A glutamine on one helix of the target sits where two helices of the binder converge, offering hydrogen bonds from both its side chain and its backbone. The target is a phage integrase SAM-like domain-containing protein from Limosilactobacillus reuteri, and its partner is a 93-residue minibinder. All structures and outcomes described here are computed predictions, and none has been checked by experiment.

Target sequence: MVQVGKKRAIKFWKYYKEWYETYKYGDVRDVTYQRYILTGKQIKKLAPDLMLDKITRADIQKLINAYGQTHEKVTVRNFYRLLEAPIRDAVYEGWISRDPCYKIRITSQVRRKRNLRNG

Starting binder: GEDSEENKEDARELIRLFFDSFDLDERDFRMFIDIADEINFNKRDWRRMARYAFRKIRRANSGDGSPSSSESERIFRELHRFLDEILRENQRQ

Structure prediction before any mutation:
């Protein structure tokens, strides 16, 4: 008999913090750990009320779109990649019933504004 | 050489993290990298910049919130002073 994991009524940013403190502290270089910390702060800033047990594909897309208001596309893609493992772990544990990271579009409103120089 | 290019790549990504940590405009990050390239930062310059950036990132991340706008402005001014110092040292060479 397969036991379904319990849903966790925890803020997504708080889960993200618990996740990297559990699995990444002491396991990665110091600079990489700082990127996890910053990512968690960005989740808190952009989606402070998002609950882990109610997270949907639309919620992830909204978070990505919000981060893309002030970041270039490559930076947004890197941010998104840092969300995937903790979400897959939450799906594995049964805290999220379906993987919300399906067909997420990487968007950005910030483009390189380097004008061509005319002599 | 080749080690200089690897140090530059590592420093570039750390400086990107620095700009993001202080909510500084990503376009200013690009301008900073262009300036460092134009004045031809050597391996030591990239190492010094990386060390400075990492120290500031760690301090910013140690708190629970985001840096204030006044703290971000102060850090941006410190960065400019650091660039000026490196430029002056390179001109003496």

That glutamine is the target's Gln34. In the starting design it meets Leu17 from the binder's first helix and Phe54, Ile57, Arg58 and Asn61 from the third. The binder's second helix faces the target's Glu72 and a basic loop that includes Arg112 and Lys113. Every swap is made in the binder, and each mutant is compared with the baseline, the best design up to that point.

The first mutant is p.Asn61Tyr/p.Gly65Gln. Asn61 hydrogen-bonds to the target's Gln34 and rests against its Ile37, while the backbones of Asn61 and the loop residue Gly65 bond to its Lys41. Taken together, the swaps appear to disfavor binding in the model. The mutant cannot be placed reliably on the target. A tyrosine ring may be unable to reproduce the small amide's bonds, though the loop change could also contribute.

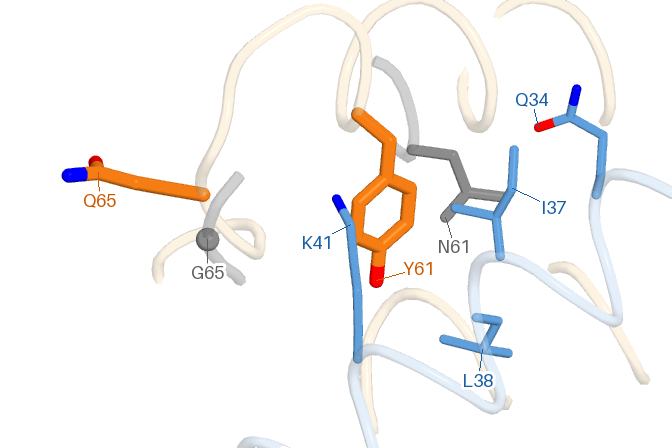
Swaps p.Asn61Tyr/p.Gly65Gln laid onto the baseline pose near Gln34, Ile37 and Lys41, with old side chains gray, new ones orange and target residues blue. Dashes in these pictures mark polar contacts in a single prediction; the text counts only contacts that most of the models share.

The swap p.Arg27His alters a second-helix arginine that lies close to a like charge, the target's Lys113. Once it is in the sequence, predicted affinity is lower. No dependable pose emerges. Removing an apparent repulsion is evidently not enough, and arginine's long reach may matter more than that repulsion.

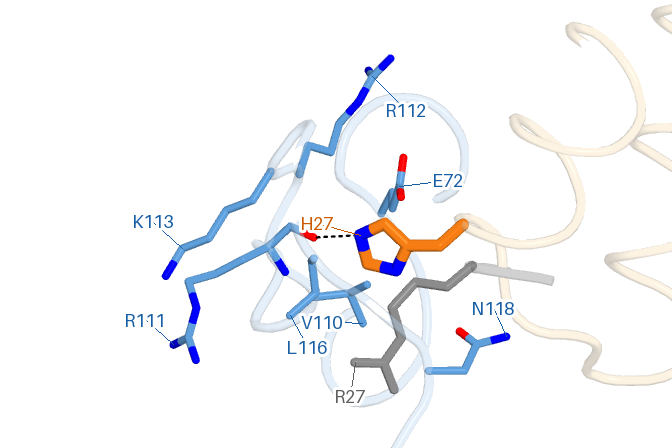
The p.Arg27His site with the target's Glu72 and the loop from Val110 to Lys113.

In p.Leu17Trp/p.Arg27Asn, the same arginine changes along with Leu17, which nestles against the target's Gln34, Arg35 and Leu38. This mutant's modelled engagement with the target likely fades. Its placement is uncertain. Tryptophan may be too bulky for the space, but losing Arg27 could account for the result by itself.

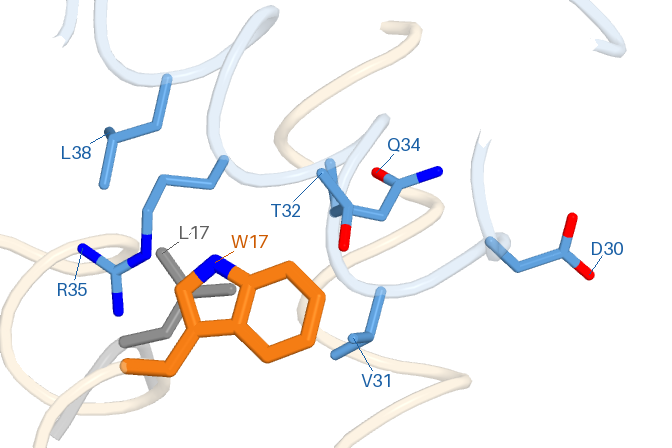
The p.Leu17Trp swap laid onto the baseline pose among the target's Gln34, Arg35 and Leu38.

Lys43, on the third helix, has no lasting contact with the target. For the p.Lys43Ala mutant, predicted binding probably persists about unchanged. The alanine also stays clear of the target, as suits a position outside the interface. The starting design remains the baseline.

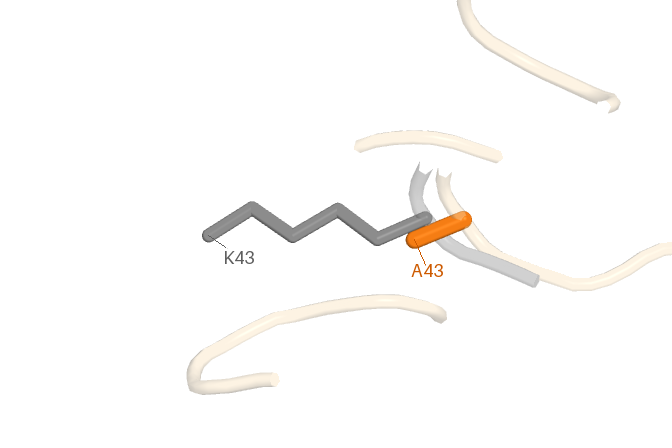
The p.Lys43Ala site, with no target residue near enough to draw.

The mutant p.Ser21Ala/p.Arg30His changes a serine that grazes the target's Leu38 and an arginine close to the target's equally positive Arg112. All told, it is predicted to bind more strongly, and it becomes the baseline. Ala21 settles against Leu38, while His30 hydrogen-bonds to the target's Glu72 and leans on Arg112. A nonpolar methyl group suits a leucine neighbor, and a mostly uncharged ring should ease the repulsion, but the two contributions cannot be separated.

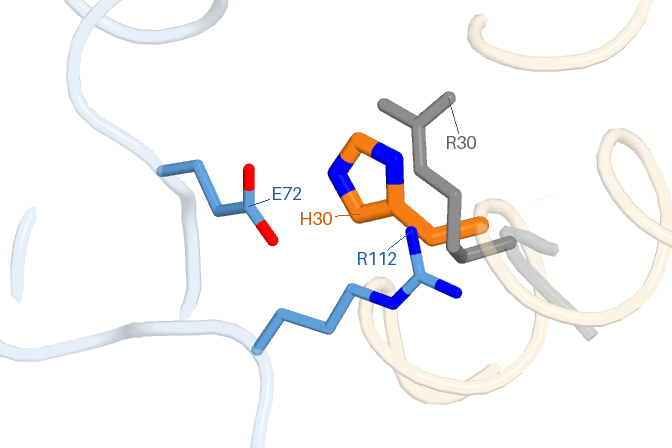
The p.Arg30His swap with the target's Glu72 and Arg112.

Next comes p.Arg16Met/p.Arg27Trp/p.Asp28Gly/p.Phe54Leu. Arg16 hydrogen-bonds to the target's Thr75, Arg27 skims its basic loop, Asp28 has no regular partner, and Phe54 covers its Asp30, Val31 and Gln34. As a set, these swaps appear to disfavor binding strongly in the model. No reliable arrangement is found. Methionine cannot replace arginine's hydrogen bond, leucine covers less surface than phenylalanine, glycine tends to loosen helices, and Arg27 is gone again, so any of the swaps could be responsible.

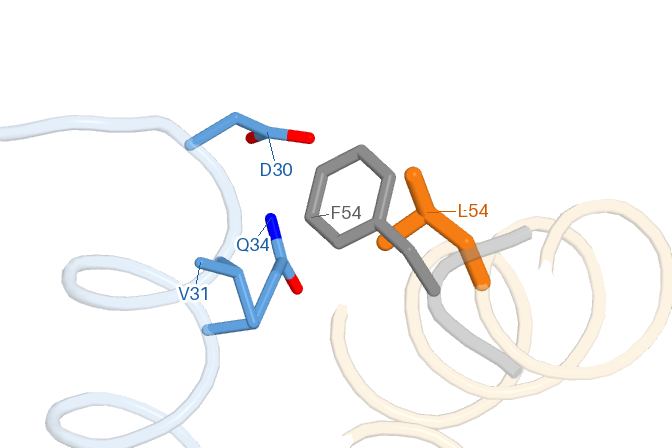
The p.Phe54Leu swap with the target's Asp30, Val31 and Gln34.

The pair p.Arg58His/p.Asn61Asp replaces two residues at the target's Gln34, the arginine lying against it and the asparagine bonding to it. With both swaps in the sequence, predicted affinity is far lower. The model cannot settle on a pose. Aspartate keeps asparagine's shape but lacks its side-chain hydrogen-bond donor, which a backbone carbonyl would need. The shorter reach of histidine may also count.

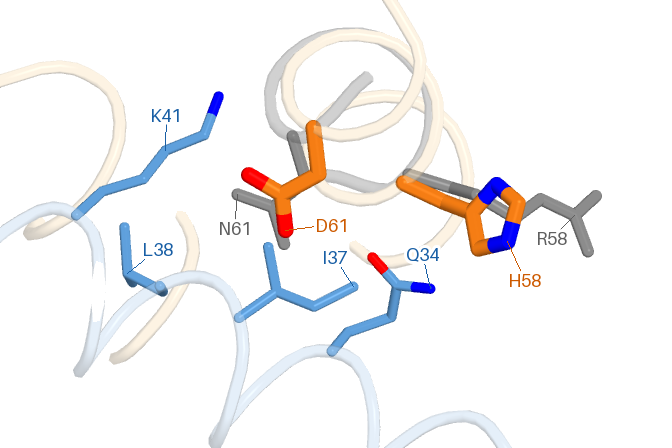
Swaps p.Arg58His/p.Asn61Asp laid onto the baseline pose near the target's Gln34, Ile37 and Lys41.

With p.Leu17Met, the change falls on the leucine that touches the target's Arg35 and Leu38 in the current baseline. The mutant's modelled engagement likely intensifies, by a large margin, and it becomes the baseline. Met17 lies along the target's Gln34 and Arg35. Elsewhere, salt bridges form from binder Asp20 to target Arg35 and from binder Arg58 to target Asp30, while binder Ile57 leaves Gln34. A slim, flexible chain probably fits among these side chains better than a branched or bulky one, letting its neighbors adjust.

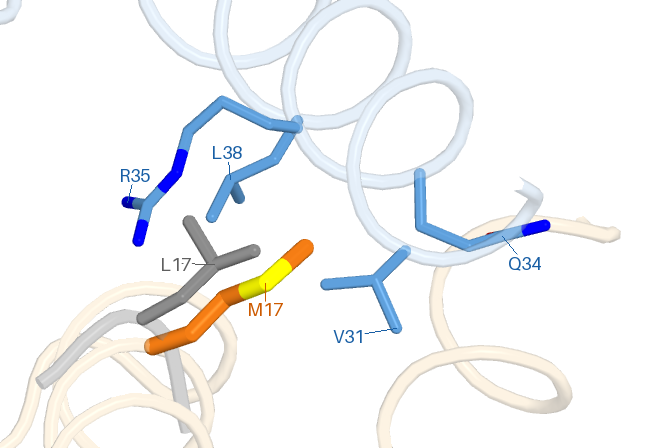
The p.Leu17Met swap with the target's Val31, Gln34, Arg35 and Leu38.

The swap p.Ile33Leu concerns a second-helix residue with no consistent target contact. For this mutant, predicted binding probably stays about the same. Leucine finds no partner either, and the baseline keeps its isoleucine.

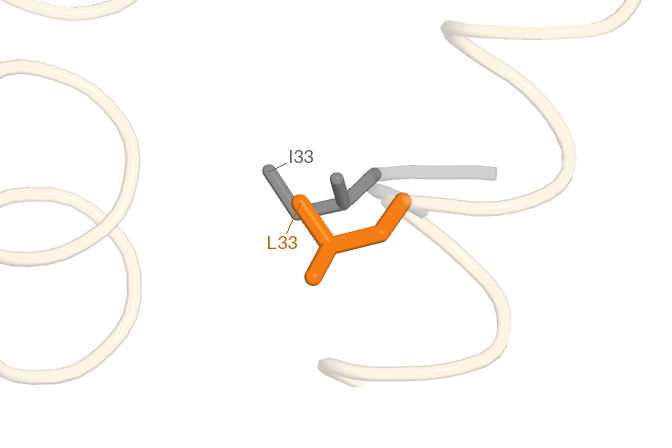
The p.Ile33Leu site, with no target residue near enough to draw.

In p.Ala60Asp, the outgoing alanine, on the third helix, only brushes the target's Lys41. Overall, the mutant is predicted to bind much more weakly. It has no trustworthy pose, although an acid near a lysine might look attractive. The contacts do not explain the loss, though aspartate's poor helix-forming tendency is one possibility.

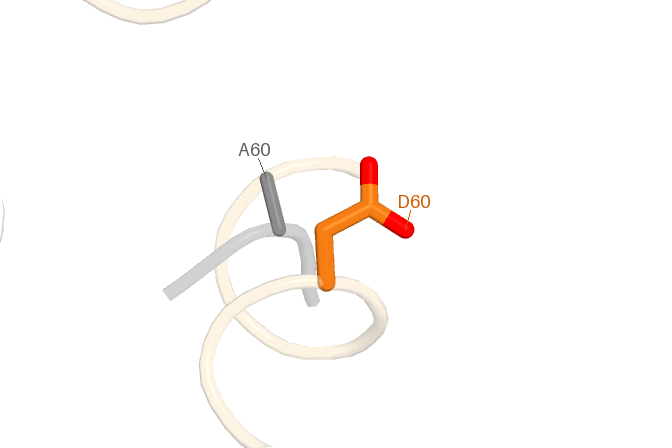
The p.Ala60Asp swap laid onto the baseline pose, with no target residue near enough to draw.

The mutant p.Glu13Lys/p.Asp34Tyr removes two binder acids: Glu13, at the fringe of the target's Arg35, and Asp34, which forms a salt bridge with the target's Arg117. In combination, the swaps appear to disfavor binding in the model, and the baseline stands. Lys13 stays marginally near Arg35, and Tyr34 trades the bridge for contact with the target's Leu116. A positive charge near Arg35 may be unwelcome, or the tyrosine may fit poorly.

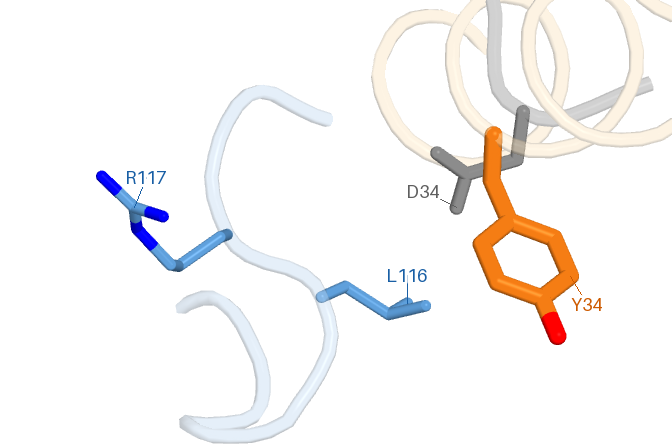
The p.Asp34Tyr swap with the target's Leu116 and Arg117.

In p.Asp34Arg/p.Arg58Lys, that bridging aspartate changes together with Arg58, which pairs with the target's Asp30 and rests on its Gln34. Once these swaps are present, predicted affinity is essentially unchanged, and neither is kept. Lys58 preserves the arginine's contacts, Arg34 has no steady partner, and binder Asp20 loses its bridge to target Arg35. The bridge to Arg117 therefore seems dispensable, unless the lysine compensates for it.

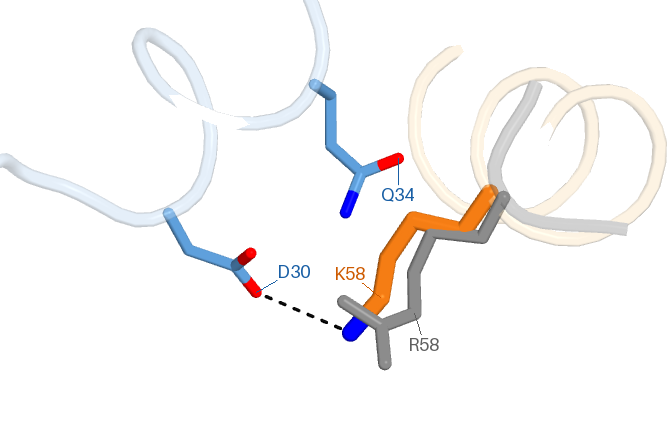
The p.Arg58Lys swap with the target's Asp30 and Gln34.

The mutant p.Glu9Ala/p.Glu13Asp/p.Arg58Lys/p.Gly65Glu combines the same lysine swap with changes at Glu9, which has no regular target contact, Glu13, near the target's Arg35, and Gly65, whose backbone bonds to the target's Lys41. Its modelled engagement likely intensifies, and all four swaps enter the baseline. Ala9, Asp13 and Lys58 keep their predecessors' contact patterns, while Glu65 only grazes Lys41. Binder Met17 gains contact with target Leu38, and binder Asp20 loses its bridge to Arg35. Closer packing or an acid near Lys41 may help, but the contacts give no clear explanation and no single swap can be credited.

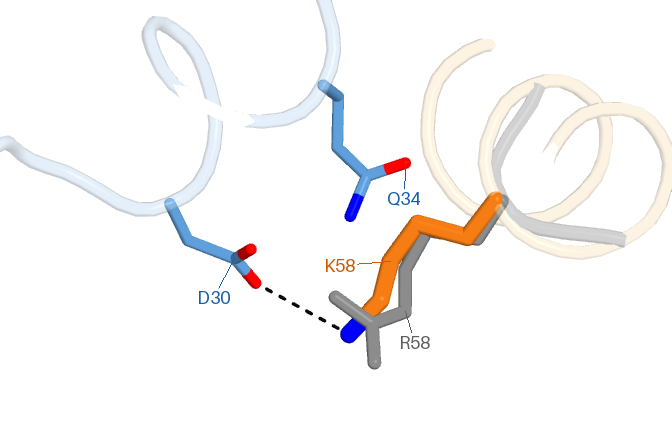
The p.Arg58Lys swap in this mutant, beside the target's Asp30 and Gln34.

The swap p.Arg27Glu reverses the charge of an arginine that now lies against the target's Val110. For this mutant, predicted binding probably deteriorates sharply. Glu27 gives up Val110 and makes only glancing contact with the target's Arg111 and Lys113, forming no salt bridge. As with histidine, the likely problem is a shorter side chain that cannot match arginine's packing.

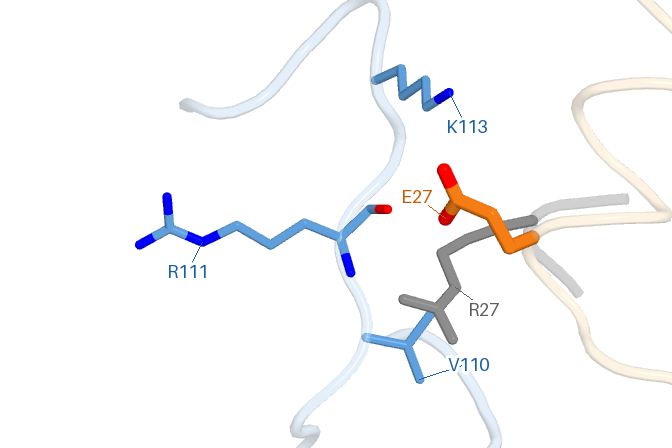
The p.Arg27Glu swap with the target's Val110, Arg111 and Lys113.

The swap p.Ile33Leu returns on the current baseline, where Ile33 still lacks a steady target contact. On balance, the mutant is predicted to bind no differently. Leucine again stays away from the target, suggesting that either isomer serves, and the swap is not kept.

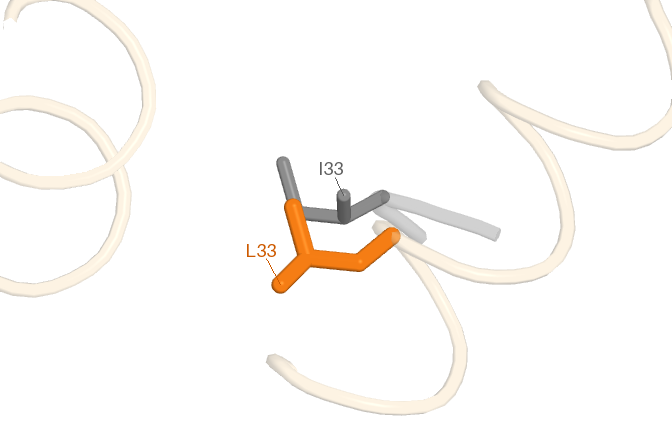
The p.Ile33Leu site on this baseline, with no target residue near enough to draw.

In p.Ala21Ile/p.Asp23Glu/p.Arg27Ile/p.Met31Gln, the outgoing Ala21 touches the target's Leu38, Asp23 bridges to its Lys45, Arg27 lies on its Val110, and Met31 brushes its Lys113. Taken as a group, the swaps appear to disfavor binding heavily in the model. Ile21 and Glu23 retain their partners, but Ile27 and Gln31 lose hold of the loop. Binder Ile57 regains target Gln34, while binder Asp20 loses a backbone hydrogen bond with target Gln42. Losing Arg27 fits the earlier pattern, although crowding by Ile21 could contribute.

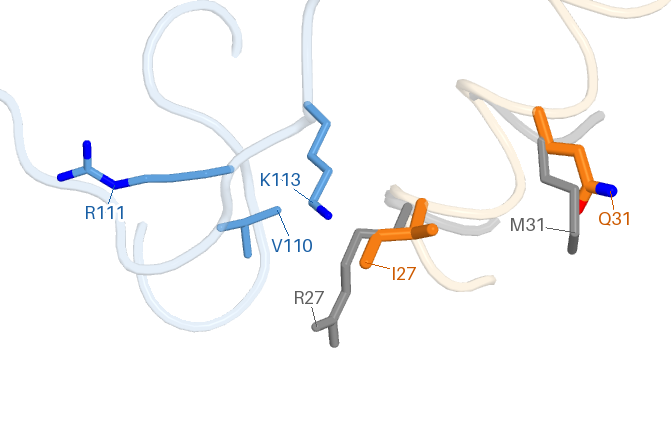
Swaps p.Arg27Ile/p.Met31Gln with the target's Val110, Arg111 and Lys113.

The best design overall carries p.Glu9Ala/p.Glu13Asp/p.Leu17Met/p.Ser21Ala/p.Arg30His/p.Arg58Lys/p.Gly65Glu. It is predicted to bind far more strongly than the starting design, with a confidently modelled interface.

Final binder: GEDSEENKADARDLIRMFFDAFDLDERDFHMFIDIADEINFNKRDWRRMARYAFRKIKRANSGDESPSSSESERIFRELHRFLDEILRENQRQ

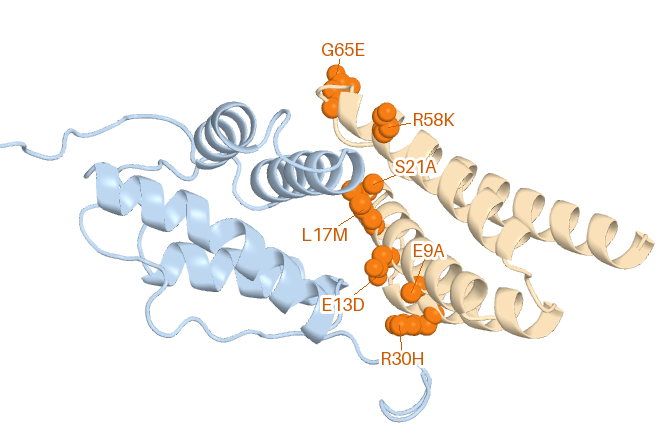
The final complex, with the target pale blue, the binder pale orange and side chains that differ from the start as orange spheres.

The predictions favor a binder that packs closely along the target's helix from Asp30 to Leu38. Flexible methionine at binder position 17 has the clearest individual support, accompanied by Leu14 on target Val31, a small alanine at 21 on target Leu38, and Phe54 over target Asp30, Val31 and Gln34. Position 61 appears to need asparagine's amide for target Gln34, while lysine or arginine at 58 can pair with target Asp30. The binder's backbone at 60, 61 and 63 holds target Lys41.

Polar contacts complete the modelled interface. Binder Asp20 bonds to target Gln42, Tyr67 and His71, binder Asp23 pairs with target Lys45, and binder Arg16 and Glu26 engage target Glu72 and Thr75. At the basic loop, the predictions favor histidine at 30 but arginine at 27, so a nearby like charge is not sufficient reason to change a residue. They argue against replacing Arg27 or putting aspartate at 60 and, on the weaker evidence of combined swaps, against tryptophan at 17, lysine at 13, leucine at 54, and tyrosine or aspartate at 61.